Q: The target is an ASCH domain-containing protein, possibly a single domain of it, with this sequence: MEKDVLTLHLAEPWYSMIVSAEKMEEYREIKPHWIKRLTTNCEVPYDVAAETHYGEVLYRPYTQVLFVKGYPKGNKPSVEKKIVDITIGKPKKGLCPKEFLNKEYFIIKFK

The starting nanobody is: DVQLQASGGGSVQAGGSLRLSCVASQNVERFRQLGWYRQVPGSQRERVALIFFEYPFYAGSVEGRFTISRDNAKNSIYLQMNNLKPEDSAVYYCRAYSTDSYWGQGTQVTVSS

A: Every structure here is a computed model of target and binder, so the binding outcomes are predictions, not measurements.

Q: The first design makes the replacements R32A and S101N, numbering sequentially along each chain. What happens?

A: Predicted affinity decreases, and the start remains the incumbent. In CDR1, the nanobody's R32 lies against target E56 and forms a salt bridge with target E104, which alanine cannot do. S101, in CDR3, has no stable contact to lose. The new complex is too uncertain to show which replacement matters.

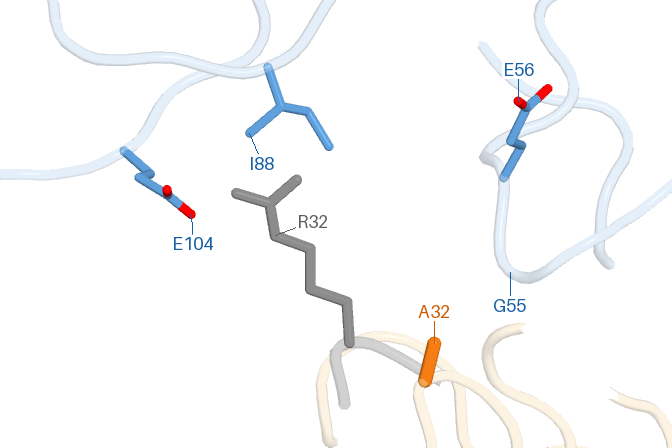
R32A near target E56 and E104, with the old side chain gray, the new one orange and target residues blue. Each close-up shows one of several predicted models, with close polar atoms joined by dashes; some don't hold up in repeat predictions, and the text doesn't count them.

Q: What about Y55H, F57W and Y97N?

A: They are predicted to weaken binding greatly. In CDR2, Y55 rests on target K31 and P32, and F57 on target P32, I35, K36 and C42. In CDR3, Y97 covers target G55 and E56. Each of these aromatic contacts is altered, and no reliable model emerges to separate the effects.

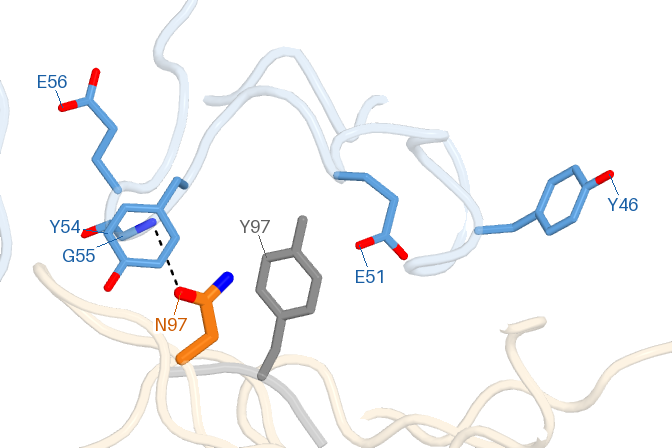
Y97N with target E51, Y54, G55 and E56.

Q: And Y55M with S98A?

A: Predicted affinity decreases sharply, with no dependable placement of the nanobody. S98 only grazes target E56, so the likelier cost is trading the flat ring against target P32 for a flexible chain.

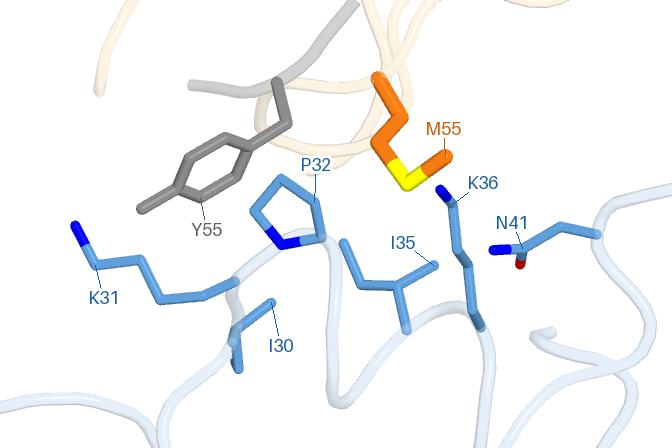
Y55M with target K31, P32 and I35.

Q: How does F52L fare alone?

A: Predicted affinity is essentially unchanged, and the incumbent stays. F52, in CDR2, meets target I30, I35, N41 and V57. Leucine keeps I35 and N41, while the nanobody's neighboring F53 picks up I35 and V57, perhaps compensating.

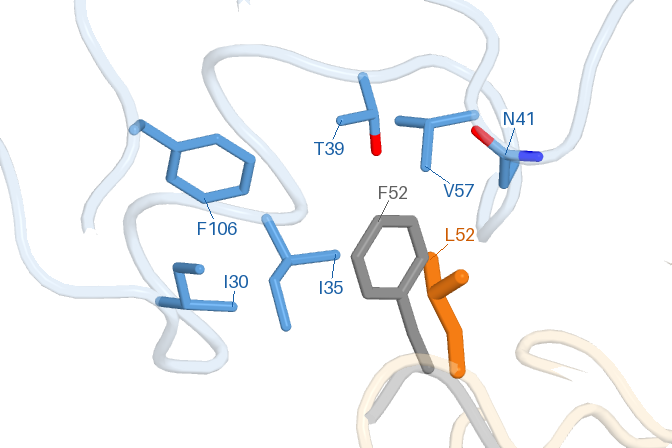
F52L with target I30, I35, N41 and V57.

Q: Next come R32Y, Y55N and S98P.

A: The combination is predicted to weaken binding. It removes the charge that pairs with target E104 and the ring over target P32, and proline constrains CDR3. Any of these could contribute, since the binding position is unresolved.

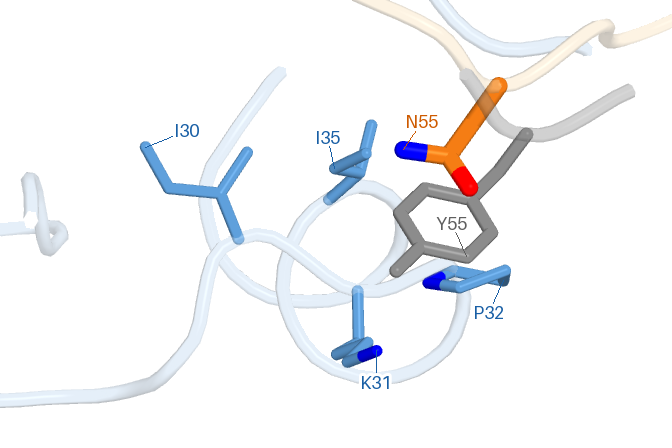
Y55N with target I30, K31, P32 and I35.

Q: What does F52Y do?

A: Predicted affinity decreases. The model is too uncertain to give new contacts, but the only addition is a hydroxyl, which may be hard to accommodate among the target's nonpolar I30, I35 and V57.

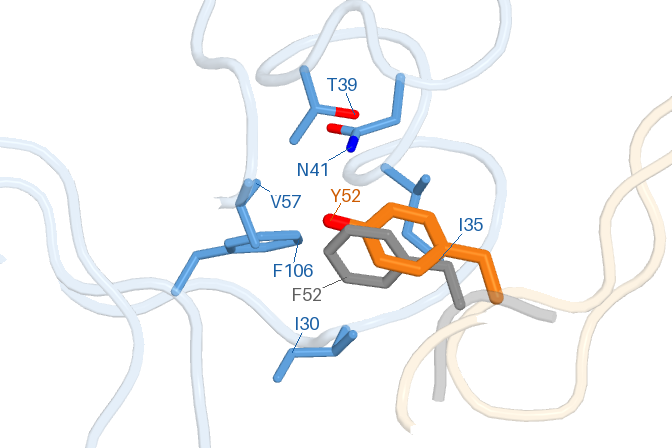
F52Y with target I30, I35, N41 and V57.

Q: And R32S with Y55D?

A: A large decrease in affinity is predicted, without a trustworthy complex. Serine cannot replace the salt bridge to target E104, and aspartate offers little nonpolar surface to target P32, even with K31 nearby. Either loss could be responsible.

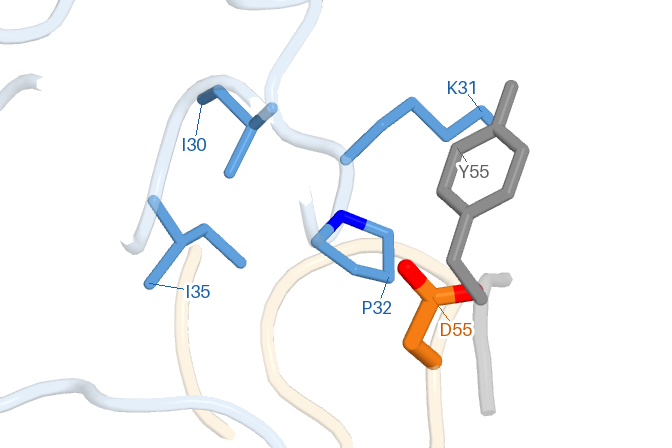
Y55D with target I30, K31, P32 and I35.

Q: What follows from Y55F, T99R and S101A?

A: Predicted affinity increases, and this design becomes the incumbent. F55 keeps the contacts with target K31 and P32, so the tyrosine hydroxyl appears dispensable. Positions 99 and 101 in CDR3 have no lasting contact before or after, while the nanobody's Q33 gains a hydrogen bond to target E51 and closer contact with E56. No single replacement can be credited.

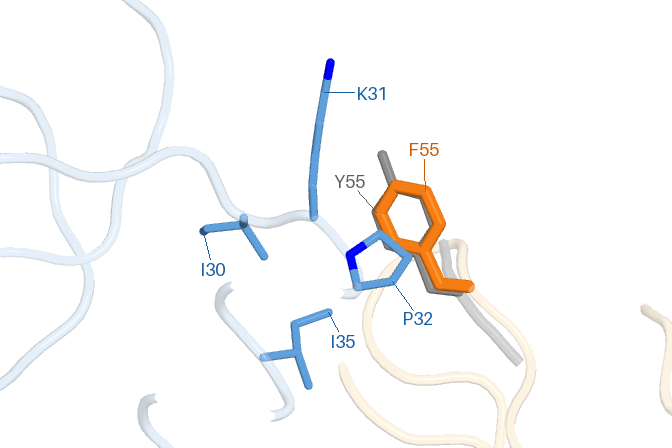
Y55F with target I30, K31, P32 and I35.

Q: What about R32W, F53L and R95L on that background?

A: These are predicted to weaken binding severely, and the complex is poorly defined. Removing the arginines forfeits salt bridges to target E104 and, from CDR3, to target E51. Leucine also offers less surface than F53 to target I30 and I88.

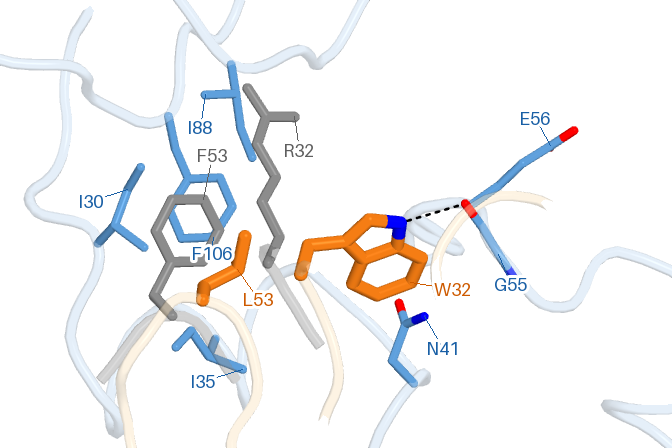
R32W and F53L with target I30, E56 and I88.

Q: And Y97A with A101N?

A: This pair is predicted to strengthen binding and is carried forward. Y97 lies against target E51 and E56, hydrogen bonding to the E56 backbone, whereas alanine just brushes target Y54 and G55. N101 now contacts target Y54, which A101 does not. The nanobody shifts: its R32 leaves target E56 and E104 for V57, and its L50 reaches target C42. Removing the ring may allow this repositioning, though neither replacement is tested alone.

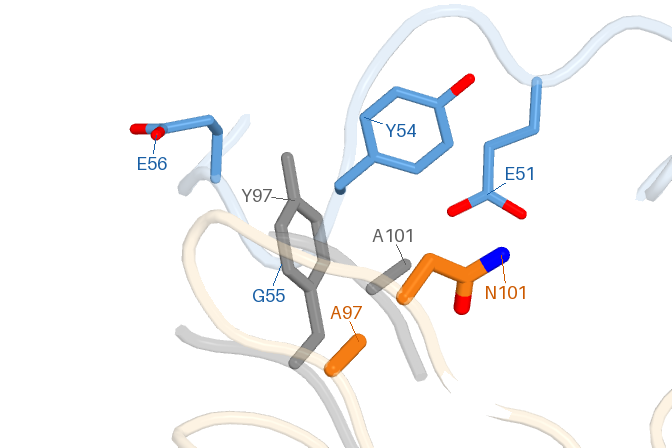
Y97A and A101N with target E51, Y54, G55 and E56.

Q: How do Q33Y, F52Y and F57W compare?

A: Predicted affinity decreases steeply. Each enlarges a residue already in contact: Q33, in CDR1, against target G55, and F52 and F57 around target I35 and C42. Crowding is plausible, and F52Y is unfavorable alone on the starting design, but no reliable structure confirms a cause.

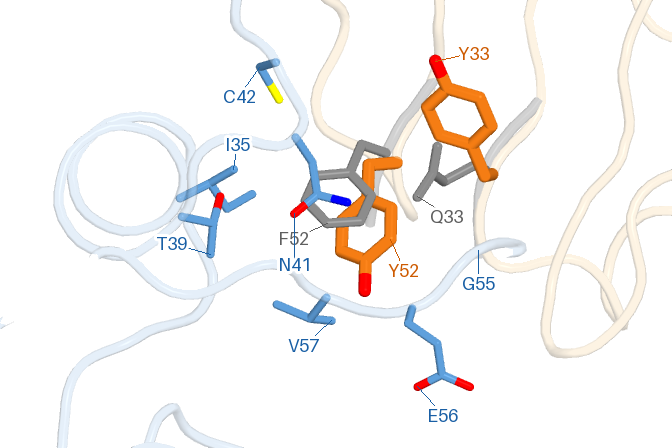
F52Y and Q33Y, laid onto the earlier design's pose, with target I35, N41, C42 and G55.

Q: What does A59Y do?

A: It is predicted to strengthen binding, giving a new incumbent. Alanine at this CDR2 position scarcely reaches target V44. Tyrosine lies against target C42 and V44 and hydrogen bonds to the C42 backbone, apparently using both its ring and its polar character. The nanobody's framework R47 gives up its own bond to that backbone and gains a salt bridge with target E51.

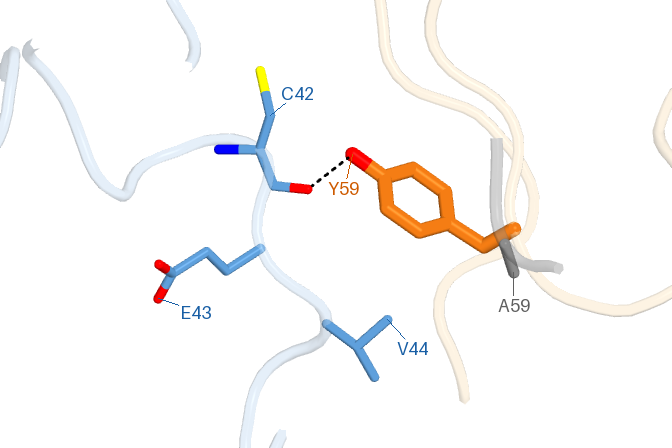
A59Y with target C42, E43 and V44.

Q: And L50W?

A: Predicted affinity decreases greatly. Leucine in CDR2 touches target C42, and tryptophan adds N41. However, the nanobody's R47 loses its bonds to target N41 and E51, and its Y37 leaves target V48. The bulk seems to displace the neighboring framework contacts.

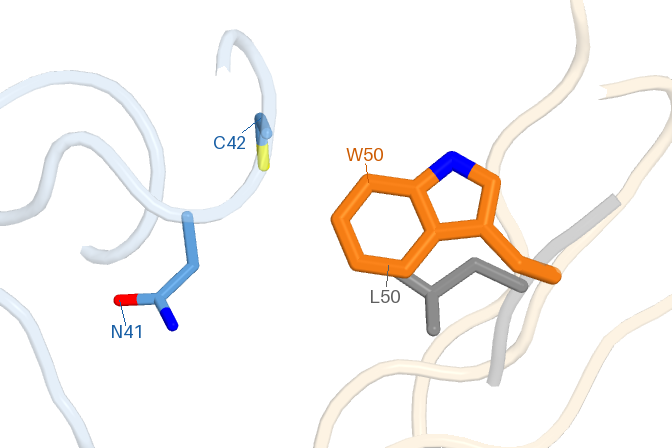
L50W with target N41 and C42.

Q: What about Q33H with R99S?

A: Binding is predicted to weaken markedly. Histidine, like glutamine, only skims the target around N41, and S99 brushes target Y54 where arginine has no settled partner. The nanobody's Y37 and R95 gain contact with target Y46, but R47 loses its salt bridge to target E51. The small local changes do not explain so large a drop.

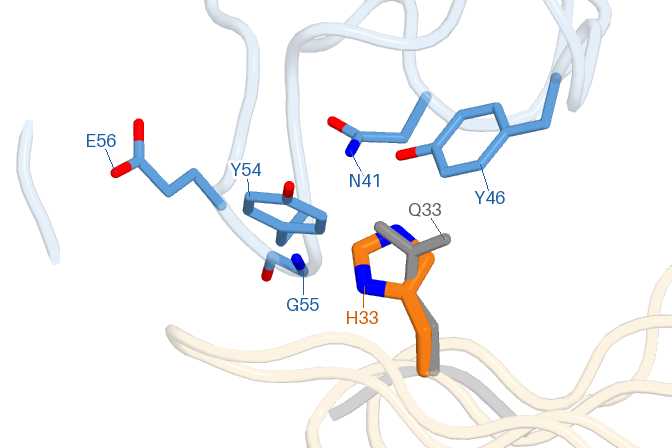
Q33H with target N41, Y54, G55 and E56.

Q: How does S98Y fare?

A: Predicted affinity decreases. The backbone of S98 hydrogen bonds to that of target G55, while tyrosine makes only glancing contact with target Y54 and G55. The nanobody's R99 and D100 bond to the Y54 backbone instead, suggesting that the ring pushes CDR3 into a less favorable pairing.

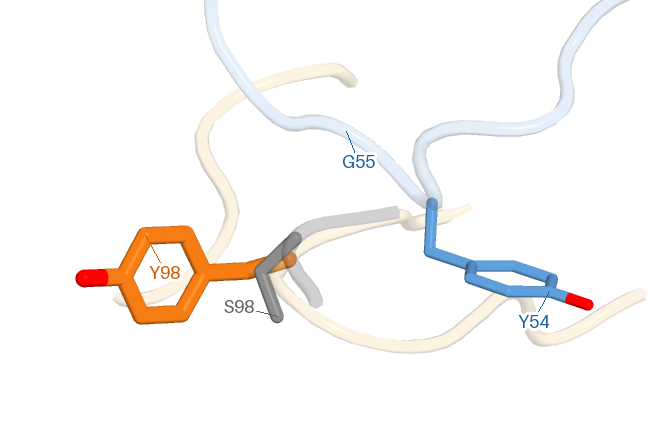
S98Y with target Y54 and G55.

Q: And R32D with F52W?

A: They are predicted to weaken binding substantially, leaving the complex unresolved. R32 rests on target V57, and aspartate is shorter and brings negative charge toward an acidic region. Tryptophan may overfill the space F52 occupies among target I35, N41, C42 and V57.

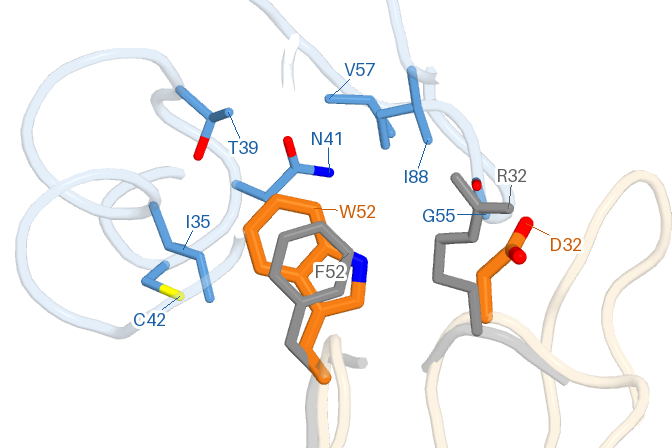
F52W and R32D with target I35, N41, C42 and V57.

Q: What comes of Q33H, F53M and A97T?

A: Predicted affinity decreases heavily. F53 spans target I30, I35, V57, I88 and F106, but methionine retains only I30. The nanobody shifts, with H33 hydrogen bonding to target N41 and T97 meeting target L58, while the framework loses its hold on target V48 and E51. The lost hydrophobic contact is a plausible cause, though it is not isolated.

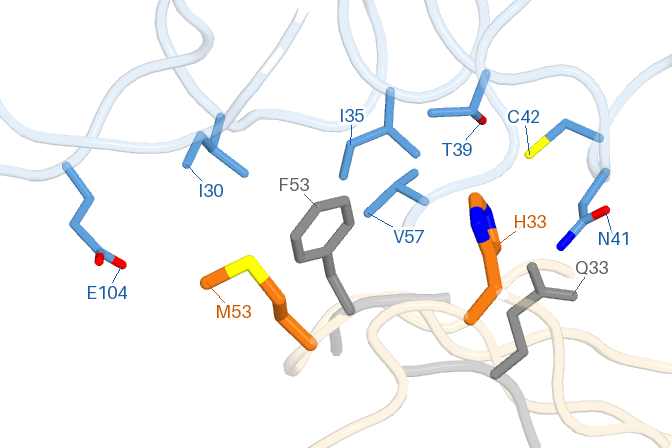
F53M and Q33H with target I30, I35, N41 and V57.

Q: And A97I?

A: A large decrease in affinity is predicted. Isoleucine presses on target Y54, which alanine only brushes, but the nanobody's Y37, R47 and F57 lose contacts with target V48, E51 and P32, respectively. In this binding position, a larger side chain may act as a wedge.

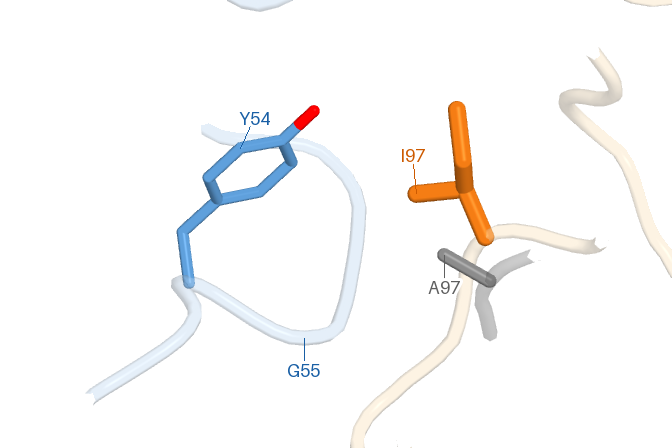
A97I with target Y54 and G55.

Q: Which design is best overall?

A: The incumbent carrying Y55F, A59Y, Y97A, T99R and S101N. Its predicted affinity is far above the start's, although the modeled interface is only moderately certain. Its sequence is: DVQLQASGGGSVQAGGSLRLSCVASQNVERFRQLGWYRQVPGSQRERVALIFFEFPFYYGSVEGRFTISRDNAKNSIYLQMNNLKPEDSAVYYCRAASRDNYWGQGTQVTVSS

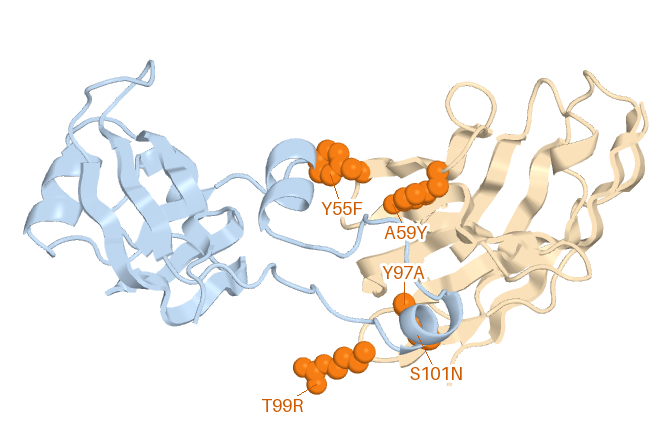
The final complex, with the target pale blue, the binder pale orange and side chains that differ from the start as orange spheres.

Q: What does this target want from a binder?

A: The predictions favor an aromatic CDR2. Phenylalanines at 52, 53, 55 and 57 cover the largely hydrophobic surface around target I30, P32, I35 and V57, with leucine tolerated at 52 in the starting design. Tyrosine at 59 adds contact with target V44 and a hydrogen bond to the C42 backbone.

The nanobody's R47 and R95 supply positive charge to target E51, and its Y37 and R45 rest on target V48. Every design replacing R32 fares worse, though always alongside other replacements. In CDR3, the models favor small residues, alanine at 97 and serine at 98, beside target Y54 and G55.

They disfavor tyrosine at 52 and added bulk at 50, 97 or 98. Above all, a new local contact is predicted to be a poor trade when it costs the framework its grip on target V48 and E51.